A lone aspartate, set just ahead of a run of hydrophobic loop residues, marked the site on the Mesorhizobium protein Mlr7069 against which a nanobody was modelled. All structures and binding changes described here were computed, not measured.

Target sequence: MHWLLKGGAVEPSVAVLKYRPGASVPRHRHVGLETIVVLEGTQSDENGDYPAGSVILNPVGTEHSVWTKDGCVVLIQWDLPVIILGETK

Starting nanobody: QVQLQQSGGGLVQAGGSLRLSCAASGRISSTYFFGWFRQAPGKEREFVGGIVLARDRTTYADSVRGRFTISRDDAKATVYLQMNSLKPEDTAVYYCATVRIDSPFAIYEEDFIWGQGTQVTVSS

Modelled complex:
Amino acid sequence: MHWLLKGGAVEPSVAVLKYRPGASVPRHRHVGLETIVVLEGTQSDENGDYPAGSVILNPVGTEHSVWTKDGCVVLIQWDLPVIILGETK
Amino acid sequence: QVQLQQSGGGLVQAGGSLRLSCAASGRISSTYFFGWFRQAPGKEREFVGGIVLARDRTTYADSVRGRFTISRDDAKATVYLQMNSLKPEDTAVYYCATVRIDSPFAIYEEDFIWGQGTQVTVSS
Repeated sequence: MHWLLKGGAVEPSVAVLKYRPGASVPRHRHVGLETIVVLEGTQSDENGDYPAGSVILNPVGTEHSVWTKDGCVVLIQWDLPVIILGETK
Repeated sequence: QVQLQQSGGGLVQAGGSLRLSCAASGRISSTYFFGWFRQAPGKEREFVGGIVLARDRTTYADSVRGRFTISRDDAKATVYLQMNSLKPEDTAVYYCATVRIDSPFAIYEEDFIWGQGTQVTVSS
């Protein structure tokens, strides 16, 4: 992970992330706008596969899981941190 | 430890308004996020909107944008949800919840402190 802007409570975050093949992010909810630019490889979620060159907007209130079969490099901006959801009862 | 006491709510006709309150006790800093959530019968709990105190930054789910407004009163350690132009589909138990933001990319649902819930019923 390479931070361009390390935010949190006081400001948004911007980072370049490298995911290894088979990496995943558990189900999470967006409480601020999240913007993803796929720089290399492919990132996937329940809505599809997003190859390099893709721009993904995740609006407030949306939820998904994220994974990558072969790995990817992404540029991400978060307005606010995501809420990592626990497993349902 | 932070504790939340909710107030407000009740029965209102479509087109009406209500204001919900969420009063915090305990140590609260500007790094706290306060969220409003709701759960209708038979549905999953959904995010309504929230505020980050440090930035005075509010966010809203699309279903309520333009109708609901979140504000705060720091002297009373209270966050408000002003609900206008209410519709029958807004009927739900409304919860406020809070967590300290201590990570740039993630906060965890299990770390939230939850209010007791307030019923809002909108009749047609």

Residues were numbered sequentially along each chain, without an antibody scheme; below, they belong to the binder unless assigned to the target. Initially, CDR2 met that aspartate, target D79, while CDR3 paired with the backbone of target V82 and I84. Each variant was made from the running best, at first the starting design.

## Variant 1

R57->K shortened a CDR2 residue that formed a salt bridge with target D79. The variant was predicted to bind about as tightly as the running best and was not kept. Despite retaining the charge, lysine only grazed the aspartate, suggesting that this bridge contributed little.

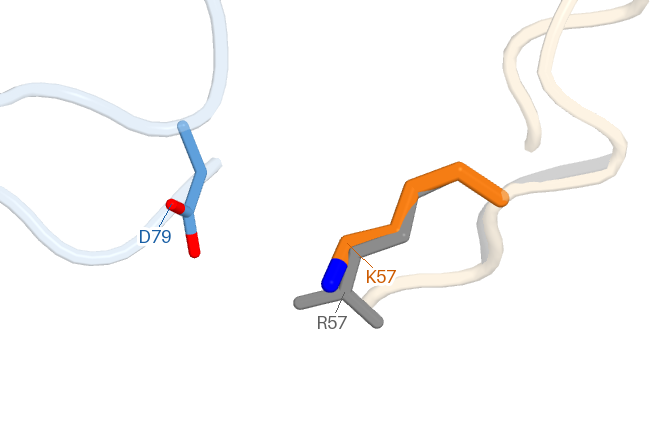
R57->K beside target D79, with the old side chain gray, the new one orange and the target blue. Dashes in these pictures mark polar contacts in a single prediction; the text follows the consensus of the predictions, so the two can differ.

## Variant 2

F33->I, R55->K and E109->Q were combined. F33 had touched target V31, R55 had engaged target A9 to E11 and D79, and E109 had lain along target I84 to G86. The predicted effect on binding was strongly unfavorable. No reliable pose emerged, so the cause remained unclear.

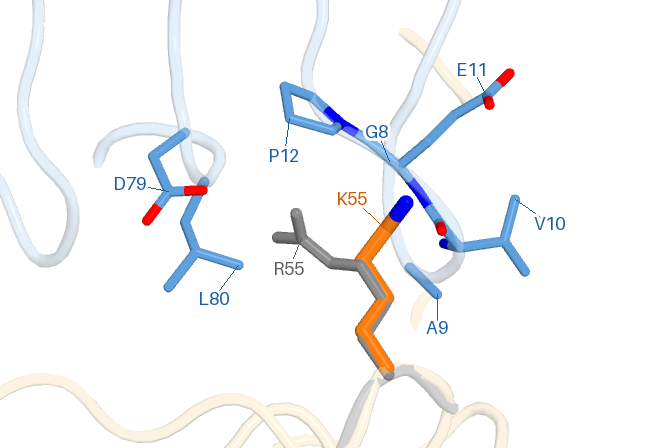
R55->K, laid onto the earlier pose, near target A9 to E11 and D79.

## Variant 3

T59->V, P104->L and E109->Y changed residues contacting, respectively, target V31 and V60; target W3, K6, G7 and S13; and target I84 to G86. Together they were a large loss for predicted binding. V59 now met target L80, L104 target W78 and P81, and Y109 target R29, I83 and L85. The original hydrogen bonds at all three positions disappeared, which plausibly outweighed the new contacts.

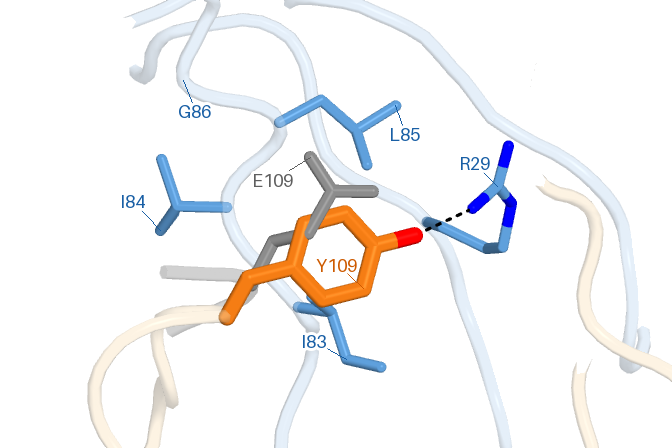
E109->Y with target R29 and I83 to G86.

## Variant 4

R55->W, Y108->R and E109->I replaced a salt-bridge partner of target D79 and two residues contacting target I84. The computed outcome was a severe loss of binding. The binder could not be placed with confidence, and no single mutation could be blamed.

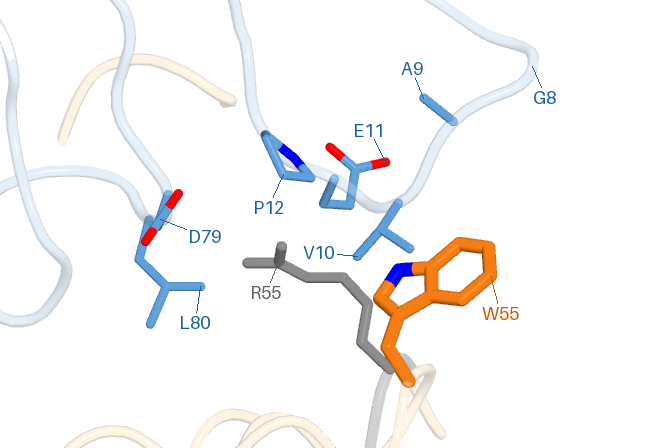
R55->W with target G8 to P12, D79 and L80.

## Variant 5

Y108->G removed a CDR3 ring that rested against target I84. The resulting binder was predicted to be far looser than the running best. Glycine scarcely reached that isoleucine, and T59, I101 and E109 each lost packing. Both the missing ring and a more flexible backbone may have unsettled the loop.

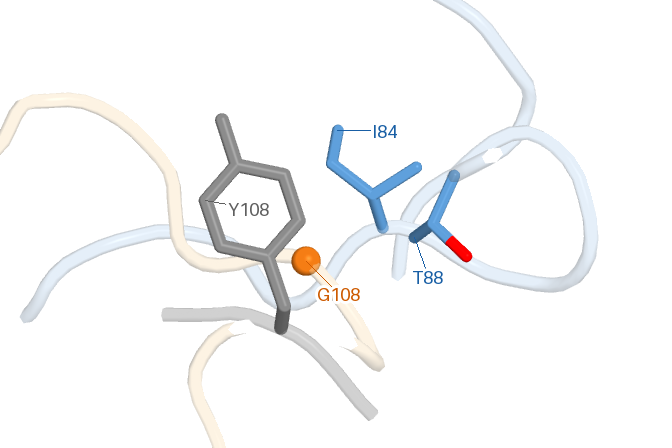
Y108->G with target I84 and T88.

## Variant 6

F112->S put a small polar group where a CDR3 ring had covered target I83. Its modelled effect on binding was highly unfavorable. Serine made no lasting target contact, and R55 lost its salt bridge and some packing, suggesting a disturbance that extended to CDR2.

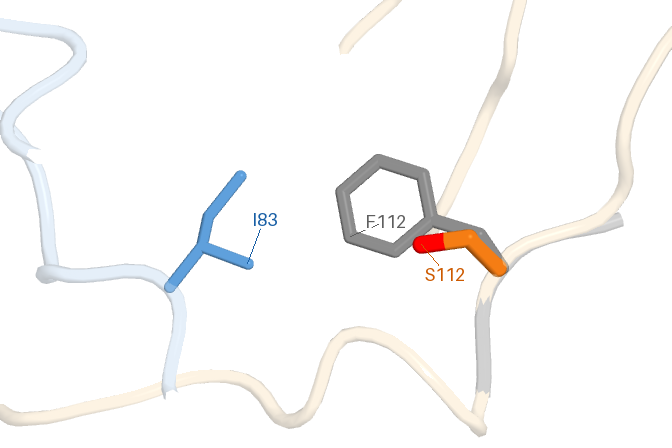
F112->S beside target I83.

## Variant 7

T31->I, R55->N and P104->L altered two neighbors of target A9 and the proline lying against target W3 and K6. The combination was a major loss for predicted binding. Without a dependable pose, contacts offered no explanation.

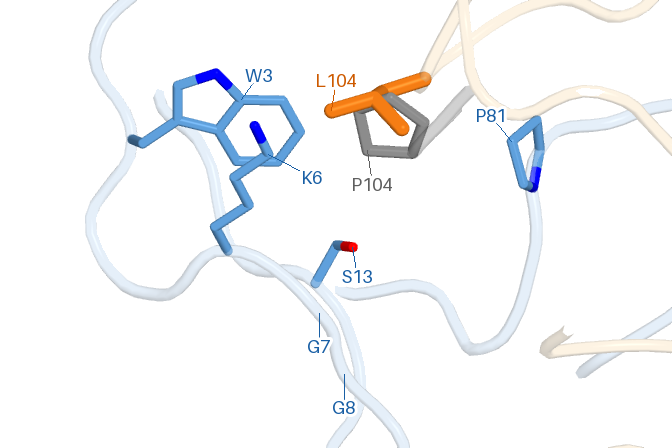
P104->L with target W3, K6 to G8, S13 and P81.

## Variant 8

R55->I replaced the arginine that, besides its salt bridge, hydrogen-bonded to the backbone of target A9 and D79. The predicted outcome was weaker binding. Isoleucine retained only packing against target V10, while A54, T59 and I101 also lost contacts. The missing polar bonds apparently went uncompensated.

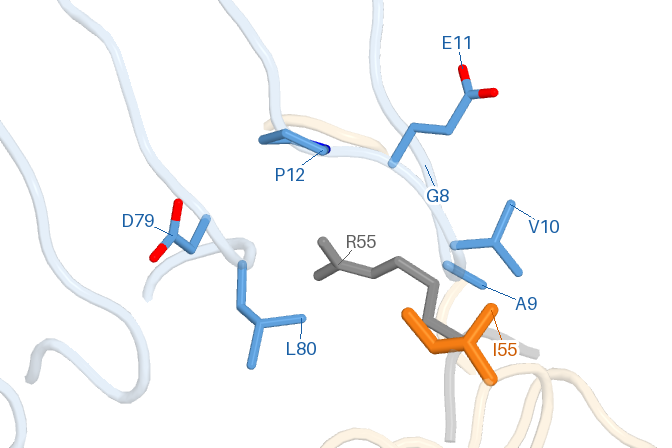
R55->I with target A9, V10, E11 and D79.

## Variant 9

P104->W, F105->L and Y108->K changed two residues against target W3 and one against target I84; F105 had also touched target M1, W78 and V82. This variant was modelled as a looser binder than the running best. W104 lay against target M1, W3 and K6, but L105 and K108 made only glancing contacts. Losing the Y108 ring may have contributed, as in variant 5.

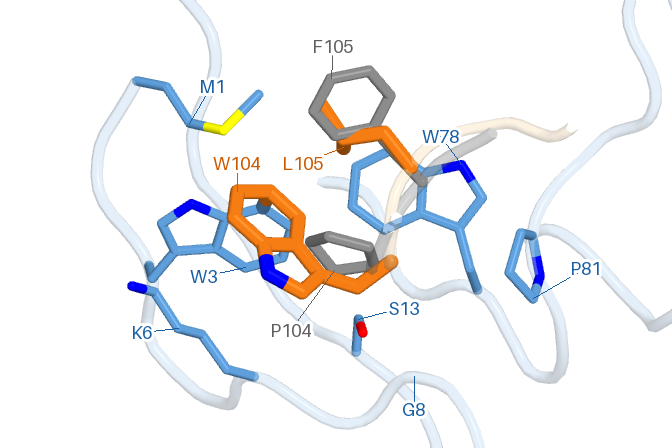
P104->W and F105->L with target M1, W3, K6 and W78.

## Variant 10

T59->M, S103->V and A106->D came together. T59 had contacted target V31 and V60, S103 had brushed target G8 and P81, and A106 had touched target I84. The computed effect on binding was unfavorable. M59 met target V60 and L80, V103 had no stable partner, and D106 stayed on target I84. Lost hydrogen bonds from T59 and F105 to the target backbone offered a possible reason.

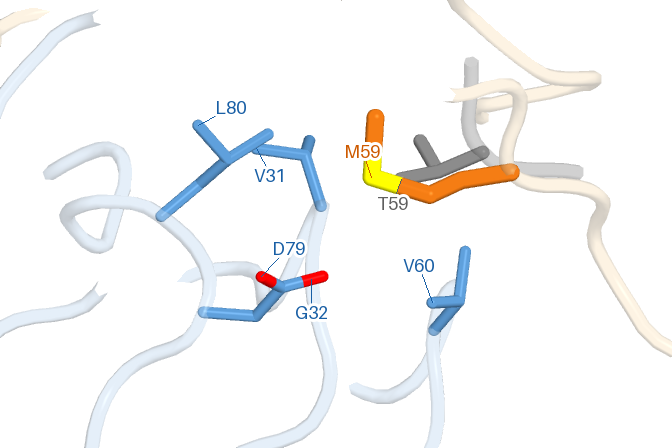
T59->M with target V31, V60 and L80.

## Variant 11

F112->A reduced the ring on target I83 to a methyl group. It was a loss for predicted binding, though milder than with serine. Alanine likewise held no steady contact, suggesting that a larger hydrophobic side chain was useful here.

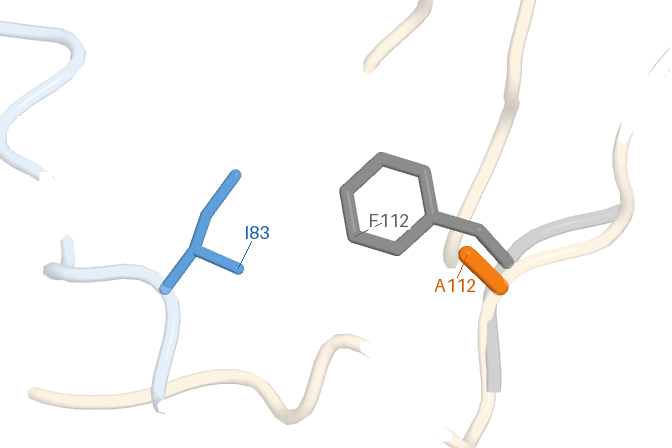
F112->A beside target I83.

## Variant 12

P104->A, I107->L and E109->R altered the proline on target W3 and both residues paired with the backbone of target I84. The modelled outcome was a decline in binding. The pose shifted: L107 kept its backbone bonds and met target P81, but A104 and R109 hardly reached the target. Lost pairing at position 109 may have been partly responsible.

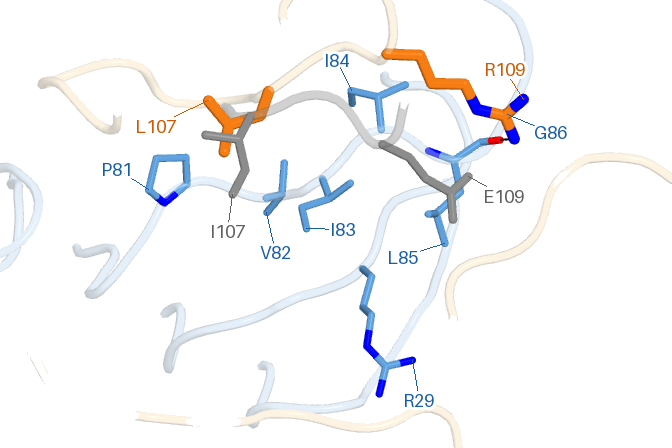
I107->L and E109->R with target R29 and P81 to G86.

## Variant 13

A106->Y enlarged a residue touching target I84. The variant was expected to bind about as tightly as the running best and was not retained. Tyrosine also reached target V82, so there seemed to be room for bulk but little reward for it.

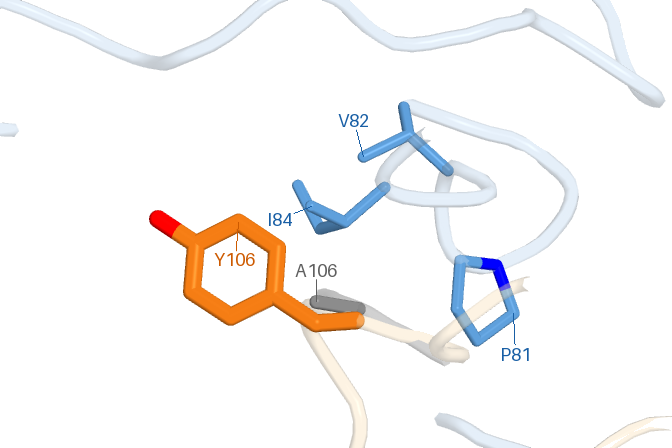
A106->Y with target P81, V82 and I84.

## Variant 14

R55->Y put an aromatic ring in place of the arginine spanning target A9 to E11 and D79. Its predicted effect on binding was essentially null, and the starting design remained the running best. Like isoleucine, tyrosine packed only against target V10. Here, however, R57 left target D79 to hydrogen-bond with the backbone of target G8 and A9, which may have compensated.

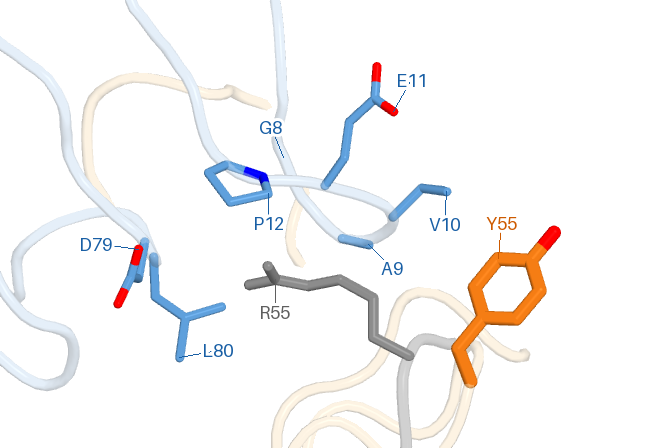
R55->Y with target G8, A9, V10 and D79.

## Variant 15

P104->V, F105->L and A106->N changed a CDR3 stretch reaching from target W3 to target I84. The set was a loss for computed binding. L105 and N106 preserved their predecessors' packing, but V104 merely grazed target P81, and position 105 lost its backbone bond. Removing the proline's contacts and rigidity was a plausible cause, though it was not isolated.

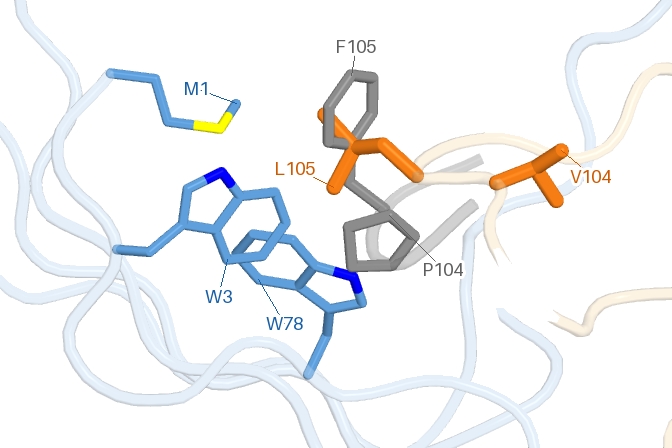
P104->V and F105->L with target M1, W3 and W78, the old binder laid onto the new pose.

## Variant 16

A106->P, E110->R and F112->L were combined. A106 had touched target I84 and F112 target I83, whereas E110 had no steady partner. The predicted outcome was improved binding, and this variant became the running best.

P106 lay against target V82 and I84, R110 skimmed target E87 and T88, and L112 only brushed target I83. F33, F47 and P104 gained packing, while T59 lost some and F105 released target W78 and V82. Proline may have stiffened the loop, and arginine may have suited the nearby target glutamate, but neither contribution could be separated.

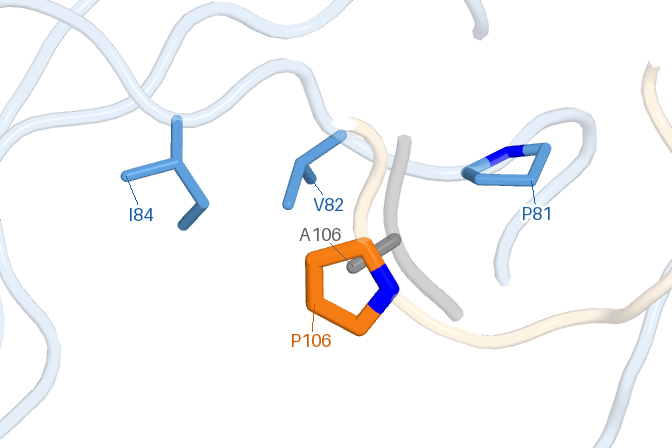
A106->P with target P81, V82 and I84.

## Variant 17

F105->G removed a ring that, in the new running best, rested only on target W3. The result was predicted to be a tighter binder and was carried forward. Glycine made only slight contact with target W3 and P81, and I107 gained packing against target I83, although R55 and P104 lost some contacts. Glycine's backbone freedom may have let CDR3 settle, but the contacts did not fully explain the gain.

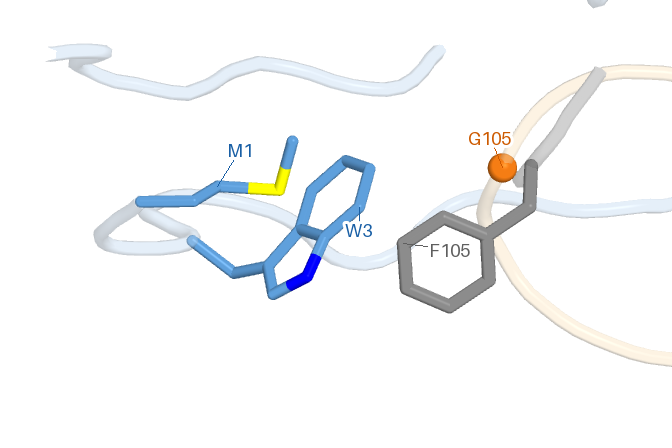
F105->G with target M1 and W3.

## The resulting interface

Variant 17 was the overall best. It carried F105->G, A106->P, E110->R and F112->L, had a confidently modelled interface, and was predicted to bind far better than the starting design.

Final sequence: QVQLQQSGGGLVQAGGSLRLSCAASGRISSTYFFGWFRQAPGKEREFVGGIVLARDRTTYADSVRGRFTISRDDAKATVYLQMNSLKPEDTAVYYCATVRIDSPGPIYERDLIWGQGTQVTVSS

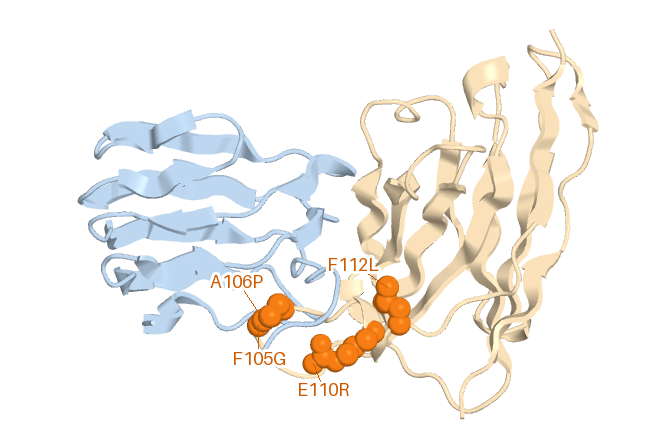
The final complex, with the target pale blue, the binder pale orange and side chains differing from the start as orange spheres.

The predictions favored a CDR3 running along the target's hydrophobic P81 to L85 segment, with backbone pairing from I107 and E109 and the Y108 ring on target I84. In the final model, E109 also formed a salt bridge with target R29, and P104 lay against target W3 and K6. Aromatic F33 and F47 covered target V31, whose backbone T59 hydrogen-bonded, while R55 and R57 met target D79. Tyrosine at 55 and lysine at 57 were each tolerated.

The predictions also favored proline at 106, arginine at 110 and leucine at 112 as a set, and glycine at 105 in that background. They disfavored glycine at 108, small side chains at 112 and isoleucine at 55. Every variant replacing T59, P104 or E109 fared worse, which argued for keeping them, although none was changed alone.